Interviewer: The target is mycoredoxin 1, a small redox protein from Corynebacterium, and the site spans parts of its helices and nearby loops. The binder is a nanobody, numbered sequentially rather than by an antibody scheme.

Target sequence: MSDPVTIYMTDWCPFCKKLISNLDRTETPYTLINVDEDTEAATWVESVNEGNRVVPTVRYSDGTHATNPPAGDVRGKHAELSA

Starting nanobody: EVQLVESGGGLVQPGGSLRLSCAASGGTSSGYYDGWFRQAPGKEREFVAAINTRNGDTAYADSVKGRFTISADNSKNTAYLQMNSLKPEDTAVYYCAKSNRYGSLDWGQGTLVTVSS

Predicted structure:
Amino acid sequence: MSDPVTIYMTDWCPFCKKLISNLDRTETPYTLINVDEDTEAATWVESVNEGNRVVPTVRYSDGTHATNPPAGDVRGKHAELSA
Amino acid sequence: EVQLVESGGGLVQPGGSLRLSCAASGGTSSGYYDGWFRQAPGKEREFVAAINTRNGDTAYADSVKGRFTISADNSKNTAYLQMNSLKPEDTAVYYCAKSNRYGSLDWGQGTLVTVSS
């Protein structure tokens, strides 16, 4: 079973770290995929960002995504998908 | 190929202020982020500040939060780092960086900031 929230990130991305830290603080579960280590993931991220490898990009289990979303949006979407 | 040129570095007393500039030229911006990193002698390059050029969100290293402010002027393809309340531990070569469409960073050559009484 896939998690409702998958975060596509890099280790050096400050906005990725900010999102992850905020989600950890609220105990919102997620899966991380490092696009520097996963070519298929990088390709998907580019496909939803006009050809740009933009991180963080969040993919939800319902097939939607959000580019650089605030943690509150991710938390709310997670709660919706977990209901 | 974009070229990044930093300016504004120099010698300043503790408690002083400097404003660094990073001008981009010679290419088409395709990035999403502008940022500043720094490297003190004998240490690894560390993150300082970043701004998302499309929505204005910012991120800072804990060591500079409240003292440094990153901004960008998209009309001039220039990013700025306002550094206030400078401390000797801020002494480093400061590098600007801009993200590119391939998920990597383009780097400038660096500008030296020395904070010393």
């Amino acid at each position: 079973m896939s998690d409702p929230v998958t975060i596509y990130m890099t280790d050096w991305c400050p906005f990725c770290k900010k999102l992850i830290s905020n989600l950890d603080r609220t105990e919102t579960p997620y899966t991380l995929i490092n696009v520097d280590e996963d070519t298929e993931a990088a390709t998907w991220v580019e496909s939803v960002n006009e050809g740009n490898r933009v991180v963080p990009t969040v993919r939800y289990s319902d097939g939607t995504h959000a580019t650089n979303p605030p943690a509150g949006d991710v938390r709310g979407k997670h709660a919706e998908l977990s209901a | 190929e974009v070229q990044l040129v930093e300016s504004g570095g120099g010698l300043v007393q503790p408690g002083g202020s400097l404003r660094l500039s990073c001008a981009a030229s010679g290419g088409t911006s395709s990035g999403y982020y502008d940022g500043w990193f720094r490297q003190a002698p004998g240490k690894e390059r560390e993150f300082v500040a970043a701004i998302n050029t499309r929505n204005g969100d910012t991120a800072y290293a804990d060591s500079v939060k409240g003292r440094f402010t990153i901004s960008a002027d998209n009309s001039k393809n220039t990013a700025y780092l306002q550094m206030n309340s400078l401390k000797p531990e801020d002494t480093a070569v400061y590098y600007c960086a801009k993200s590119n469409r391939y998920g990597s960073l383009d780097w400038g050559q660096g500008t030296l900031v020395t904070v010393s009484s």

Designer: Every structure and outcome here is a computed prediction, with no binding measurements behind it. Each round edits the parent sequence, meaning the best design so far, and is compared with it.

Interviewer: What does A50P/I51T do in the binder's CDR2?

Designer: The starting design has no reliable placement on the target, so neither old residue has assignable contacts. The modelled interface deteriorates. Placement stays uncertain, leaving no contacts to explain why.

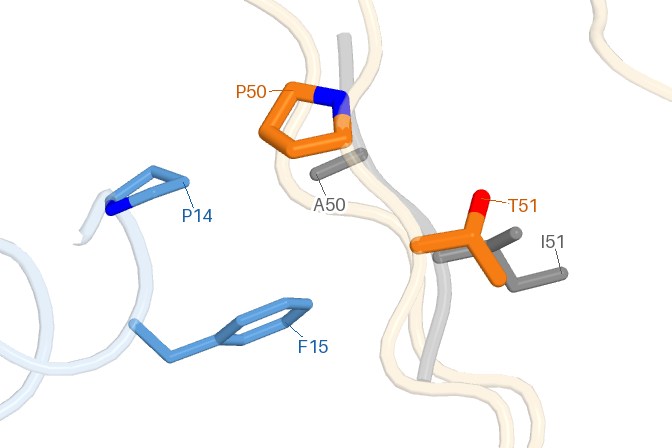
A50P/I51T beside target P14 and F15, with old side chains gray, new ones orange and target residues blue. Only one of the repeated predictions is pictured each time, with dashes for its possible hydrogen bonds; the text counts only contacts that most of the models share.

Interviewer: And Y33R/N52E, in CDR1 and CDR2?

Designer: Again the old contacts are unknown. The modelled interface is essentially unchanged and still unsettled, so the starting sequence stays.

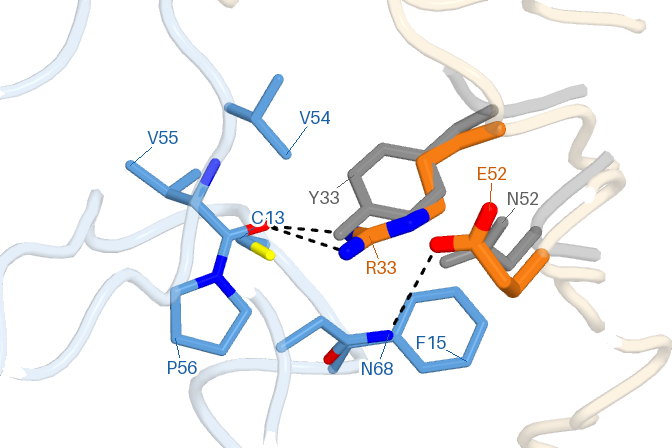
Y33R/N52E with target F15, V54, V55 and N68.

Interviewer: What about Y33F/Y102F, in CDR1 and CDR3?

Designer: Two tyrosines without defined partners lose their hydroxyls. The modelled interface improves, and this becomes the parent sequence. Binder F33 now rests against target W12, P14 and F15, while binder F102 makes a backbone hydrogen bond to target R53. That nonpolar patch plausibly prefers a ring with no hydroxyl to bury, though neither edit can be credited alone.

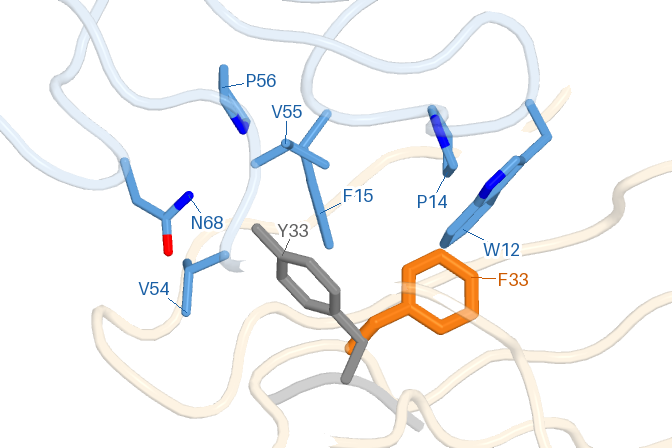
Y33F with target W12, P14 and F15.

Interviewer: How does L105D fare in CDR3?

Designer: The leucine lies against target W12. With aspartate, the modelled interface deteriorates sharply and no dependable pose remains. A charged group is probably a poor cover for the tryptophan ring.

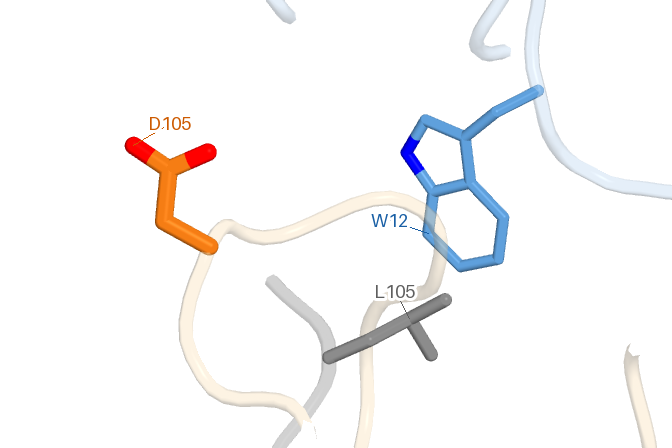
L105D, overlaid on the earlier design's pose, beside target W12.

Interviewer: And R54S/G103E?

Designer: Binder R54 grazes target V54, T67 and N68, and binder G103 grazes target W12 and R53. The modelled interface deteriorates, and placement becomes uncertain. Those faint contacts don't reveal which edit is responsible.

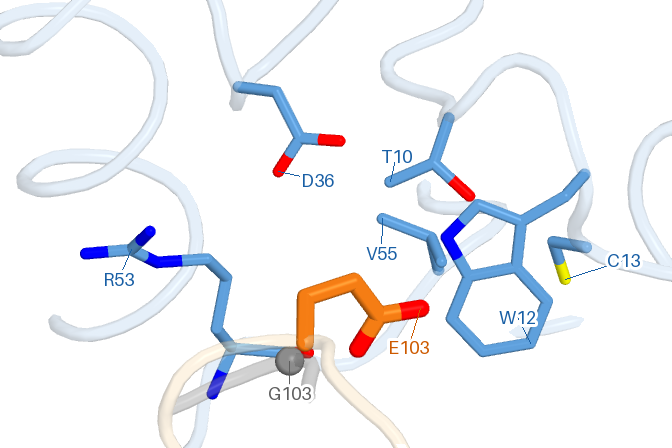
G103E with target W12, D36 and R53.

Interviewer: What happens with Y32V/F102L?

Designer: Binder Y32, in CDR1, sits against target F15, V54 and V55 and hydrogen-bonds to the V55 backbone. Binder F102 has its backbone bond to target R53. The modelled interface deteriorates greatly, losing its defined pose. Valine lacks tyrosine's reach and hydroxyl, a plausible cause, but F102L may contribute.

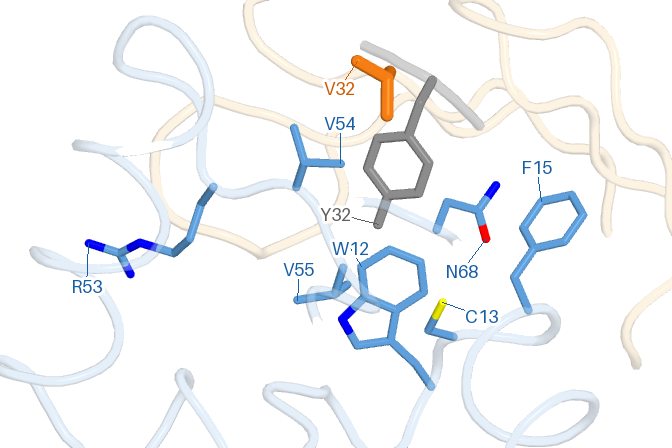
Y32V with target F15, V54 and V55.

Interviewer: And Y32K/G103S?

Designer: This replaces the same tyrosine, along with the glycine skirting target W12 and R53. The modelled interface deteriorates severely, with no settled placement. Lysine is long but presumably cannot stand in for a flat ring; serine's share is unknown.

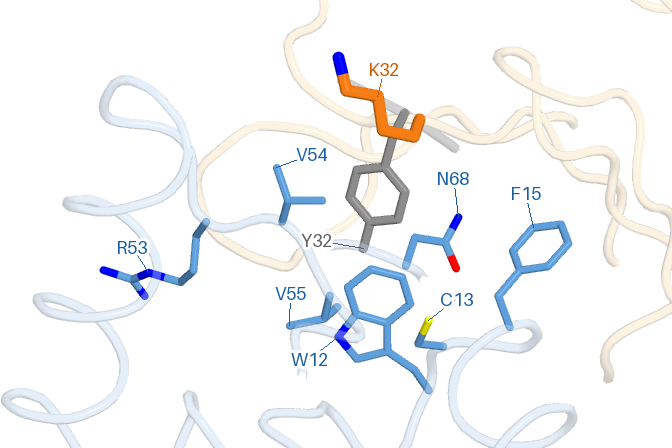
Y32K with target F15, R53, V54 and V55.

Interviewer: What about S30N/Y32K, both in CDR1?

Designer: Binder S30 hydrogen-bonds to target N52, while the tyrosine covers target F15, V54 and V55. Here too the modelled interface deteriorates badly and the pose is unresolved. Suspicion falls on the shared Y32K, although it isn't isolated.

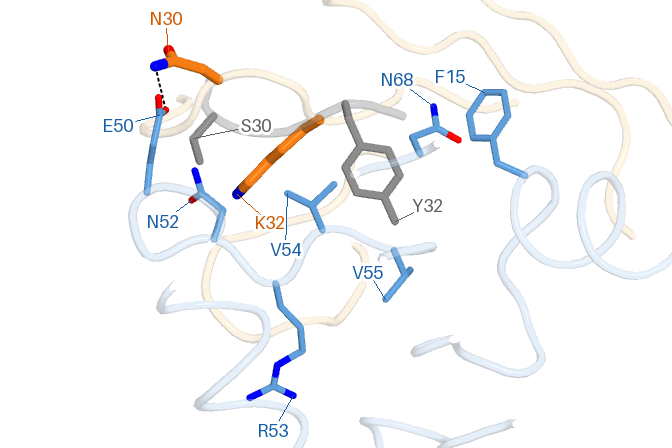
S30N/Y32K with target F15, N52, V54 and V55.

Interviewer: And Y32H/D57W?

Designer: Besides that tyrosine's contacts, this involves the salt bridge from D57, in the binder's CDR2, to target K18. The modelled interface deteriorates steeply, leaving no trustworthy pose. Histidine may be too short and polar, and tryptophan cannot form the bridge. Either could matter.

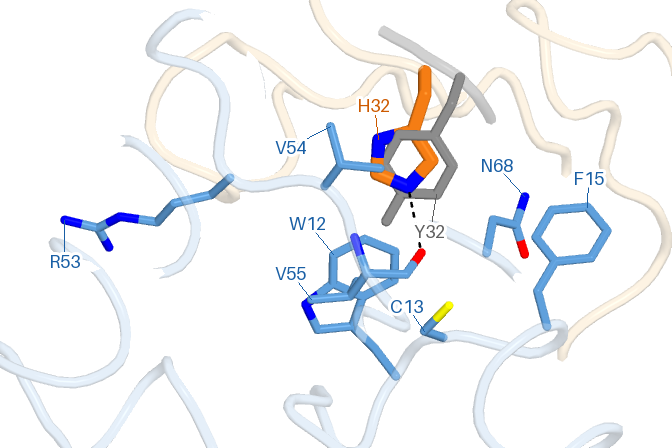
Y32H with target F15, V54 and V55.

Interviewer: What does G103V do by itself?

Designer: The glycine only brushes target W12 and R53. The modelled interface deteriorates. Valine packs against both, and binder D57 reaches target F15, but binder Y32 loses its packing on target V55. Two hydrogen bonds also go, binder N52 to target N68 and binder F102 to target R53. Branching close to the backbone may displace neighbouring contacts.

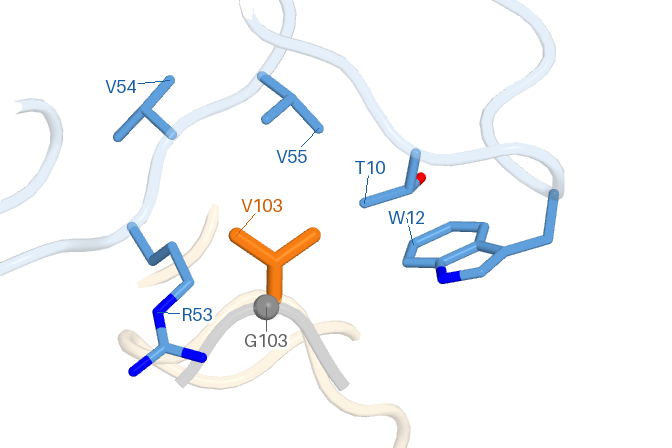
G103V with target W12, R53 and V55.

Interviewer: How about N55D in CDR2?

Designer: The asparagine hydrogen-bonds to the backbone of target N68. The modelled interface improves greatly, and N55D joins the parent sequence. Binder D55 and D57 now both hydrogen-bond to target N68, while binder N52 lets go of it. Binder D57 also gains packing on target F15, and binder F102 on target R53. Aspartate, a strong acceptor, probably suits the amide of N68 and reorganizes the bonds around it.

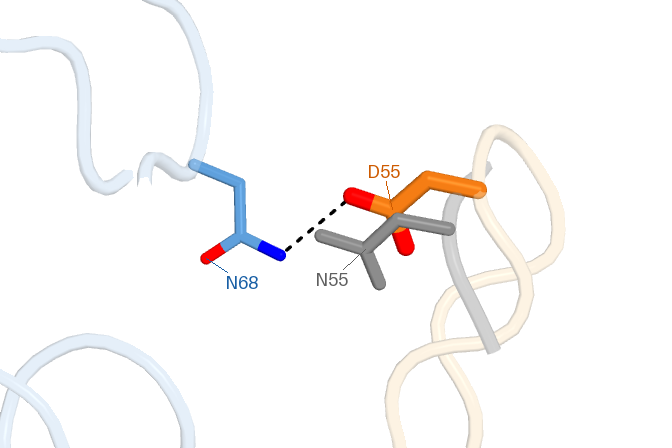
N55D with target N68.

Interviewer: And R54Y/G103L?

Designer: Binder R54 now forms a salt bridge with target E50 and leans on V54, while the glycine still skims target W12 and R53. The modelled interface holds about level, so neither edit is kept. Tyrosine meets target T67, and leucine meets target W12, R53 and V55. The added packing might offset the lost bridge.

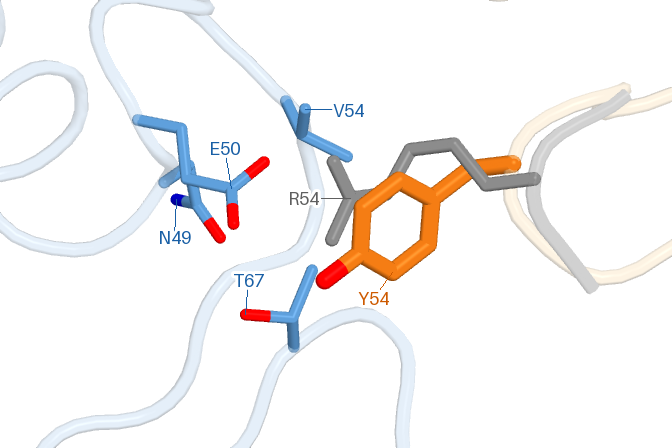
R54Y with target E50, V54 and T67.

Interviewer: What comes of D57E?

Designer: The aspartate touches target F15, pairs with K18 and hydrogen-bonds to N68. The modelled interface deteriorates sharply. Glutamate keeps all three interactions, and only binder F102's packing on target R53 disappears. The extra carbon may strain the fit, but the contacts don't explain so large an effect.

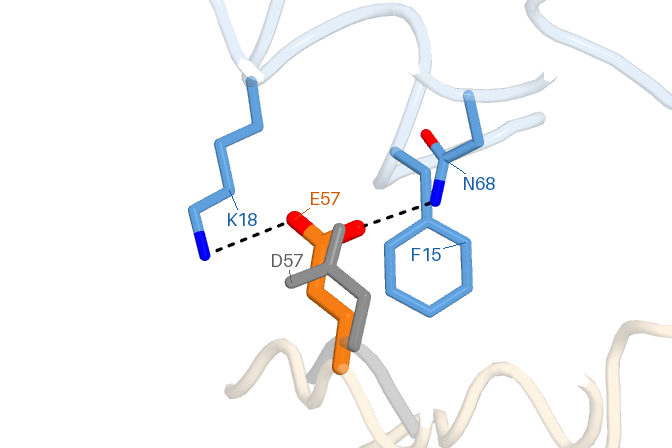
D57E with target F15, K18 and N68.

Interviewer: And G103L/S104R in CDR3?

Designer: The glycine has its faint contact with target W12 and R53, and the serine has no consistent partner. The modelled interface improves, and both edits are carried forward. Leucine settles against W12 and R53, while binder Y32 gains packing on target F15, and binder A59 on target P14. Leucine probably fills spare room. The new arginine finds no steady partner, but an indirect contribution remains possible.

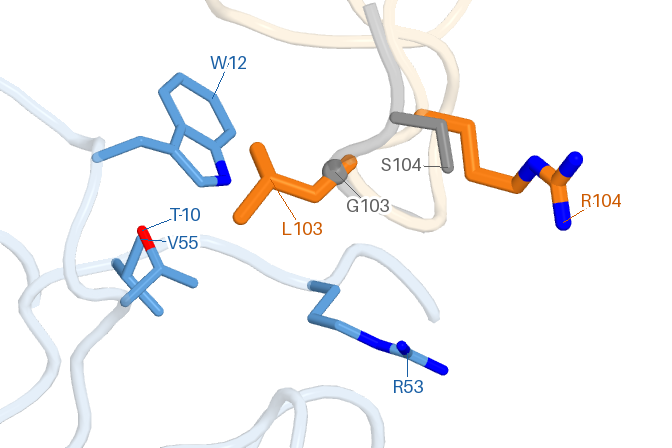
G103L/S104R with target T10, W12, R53 and V55.

Interviewer: What does L103T do?

Designer: It replaces that leucine against target W12 and R53, and the modelled interface deteriorates. Threonine touches target T10, R53 and V55, with a backbone hydrogen bond to W12 and a hydrogen bond to D36. However, binder Y32 leaves target F15, and binder R54 trades target E50 and V54 for T67. The new polar bonds apparently don't repay those losses.

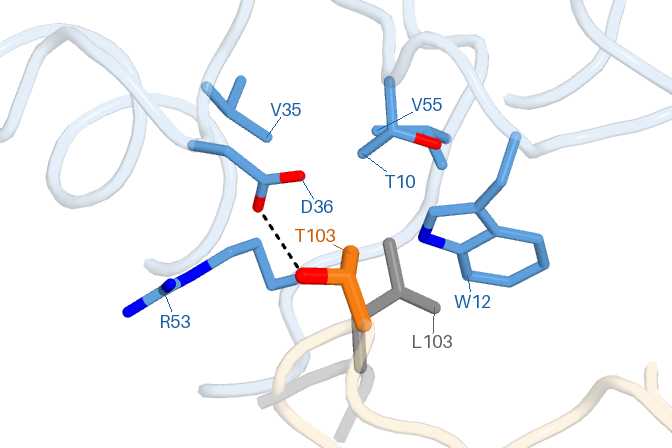
L103T with target T10, W12, D36 and R53.

Interviewer: And D55N?

Designer: The aspartate hydrogen-bonds to target N68. With asparagine restored, the modelled interface deteriorates. It hardly reaches N68, and binder N52 replaces binder D57 in bonding to that residue. Binder R54 also loses its bridge to target E50. This supports the idea that aspartate organizes CDR2's polar contacts.

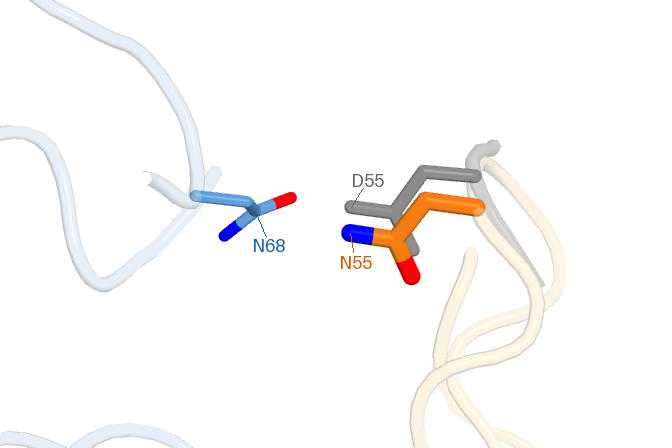
D55N with target N68.

Interviewer: What about N52T in the binder's CDR2?

Designer: That asparagine lies against target F15. The modelled interface deteriorates. Threonine keeps the contact, but binder Y32 gives up target F15 and the V55 backbone to pack and hydrogen-bond with target N52, and binder R54 comes off target V54. The harm seems indirect, perhaps through shifting the tyrosine.

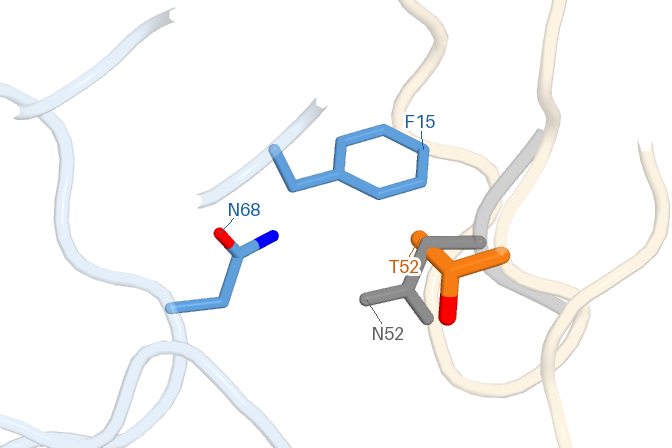
Binder N52T with target F15 and N68.

Interviewer: Which design comes out best overall?

Designer: The one carrying Y33F/N55D/Y102F/G103L/S104R. Its modelled interface improves greatly over the start and is confidently predicted.

Final nanobody: EVQLVESGGGLVQPGGSLRLSCAASGGTSSGYFDGWFRQAPGKEREFVAAINTRDGDTAYADSVKGRFTISADNSKNTAYLQMNSLKPEDTAVYYCAKSNRFLRLDWGQGTLVTVSS

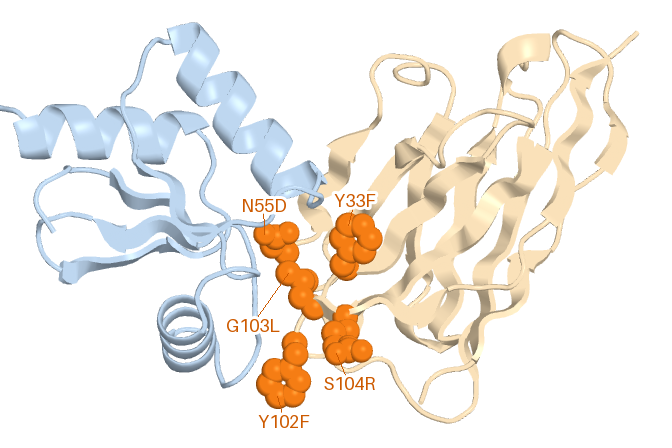
The whole final complex, with the target pale blue, the binder pale orange and side chains that differ from the start as orange spheres.

Interviewer: So what does this target want from a binder?

Designer: The predictions favor nonpolar cover for target W12, P14 and F15. Binder F33 spans all three, leucines at 103 and 105 meet W12, and binder F47, A50, N52 and A59 line P14 or F15. They also favor tyrosine at binder 32, with a ring for target F15 and V54 and a hydrogen bond to the V55 backbone, though every replacement there comes with a second edit.

Around that core, they favor aspartates at binder 55 and 57 for target N68, with D57 also pairing with target K18. Binder R54 bridges to target E50, while binder R101 and F102 hold the loop around target R53.

The predictions argue against aspartate at binder 105, glutamate at 57, asparagine at 55, threonine at 52, and valine or threonine at 103, where added local contacts come with losses elsewhere in the interface.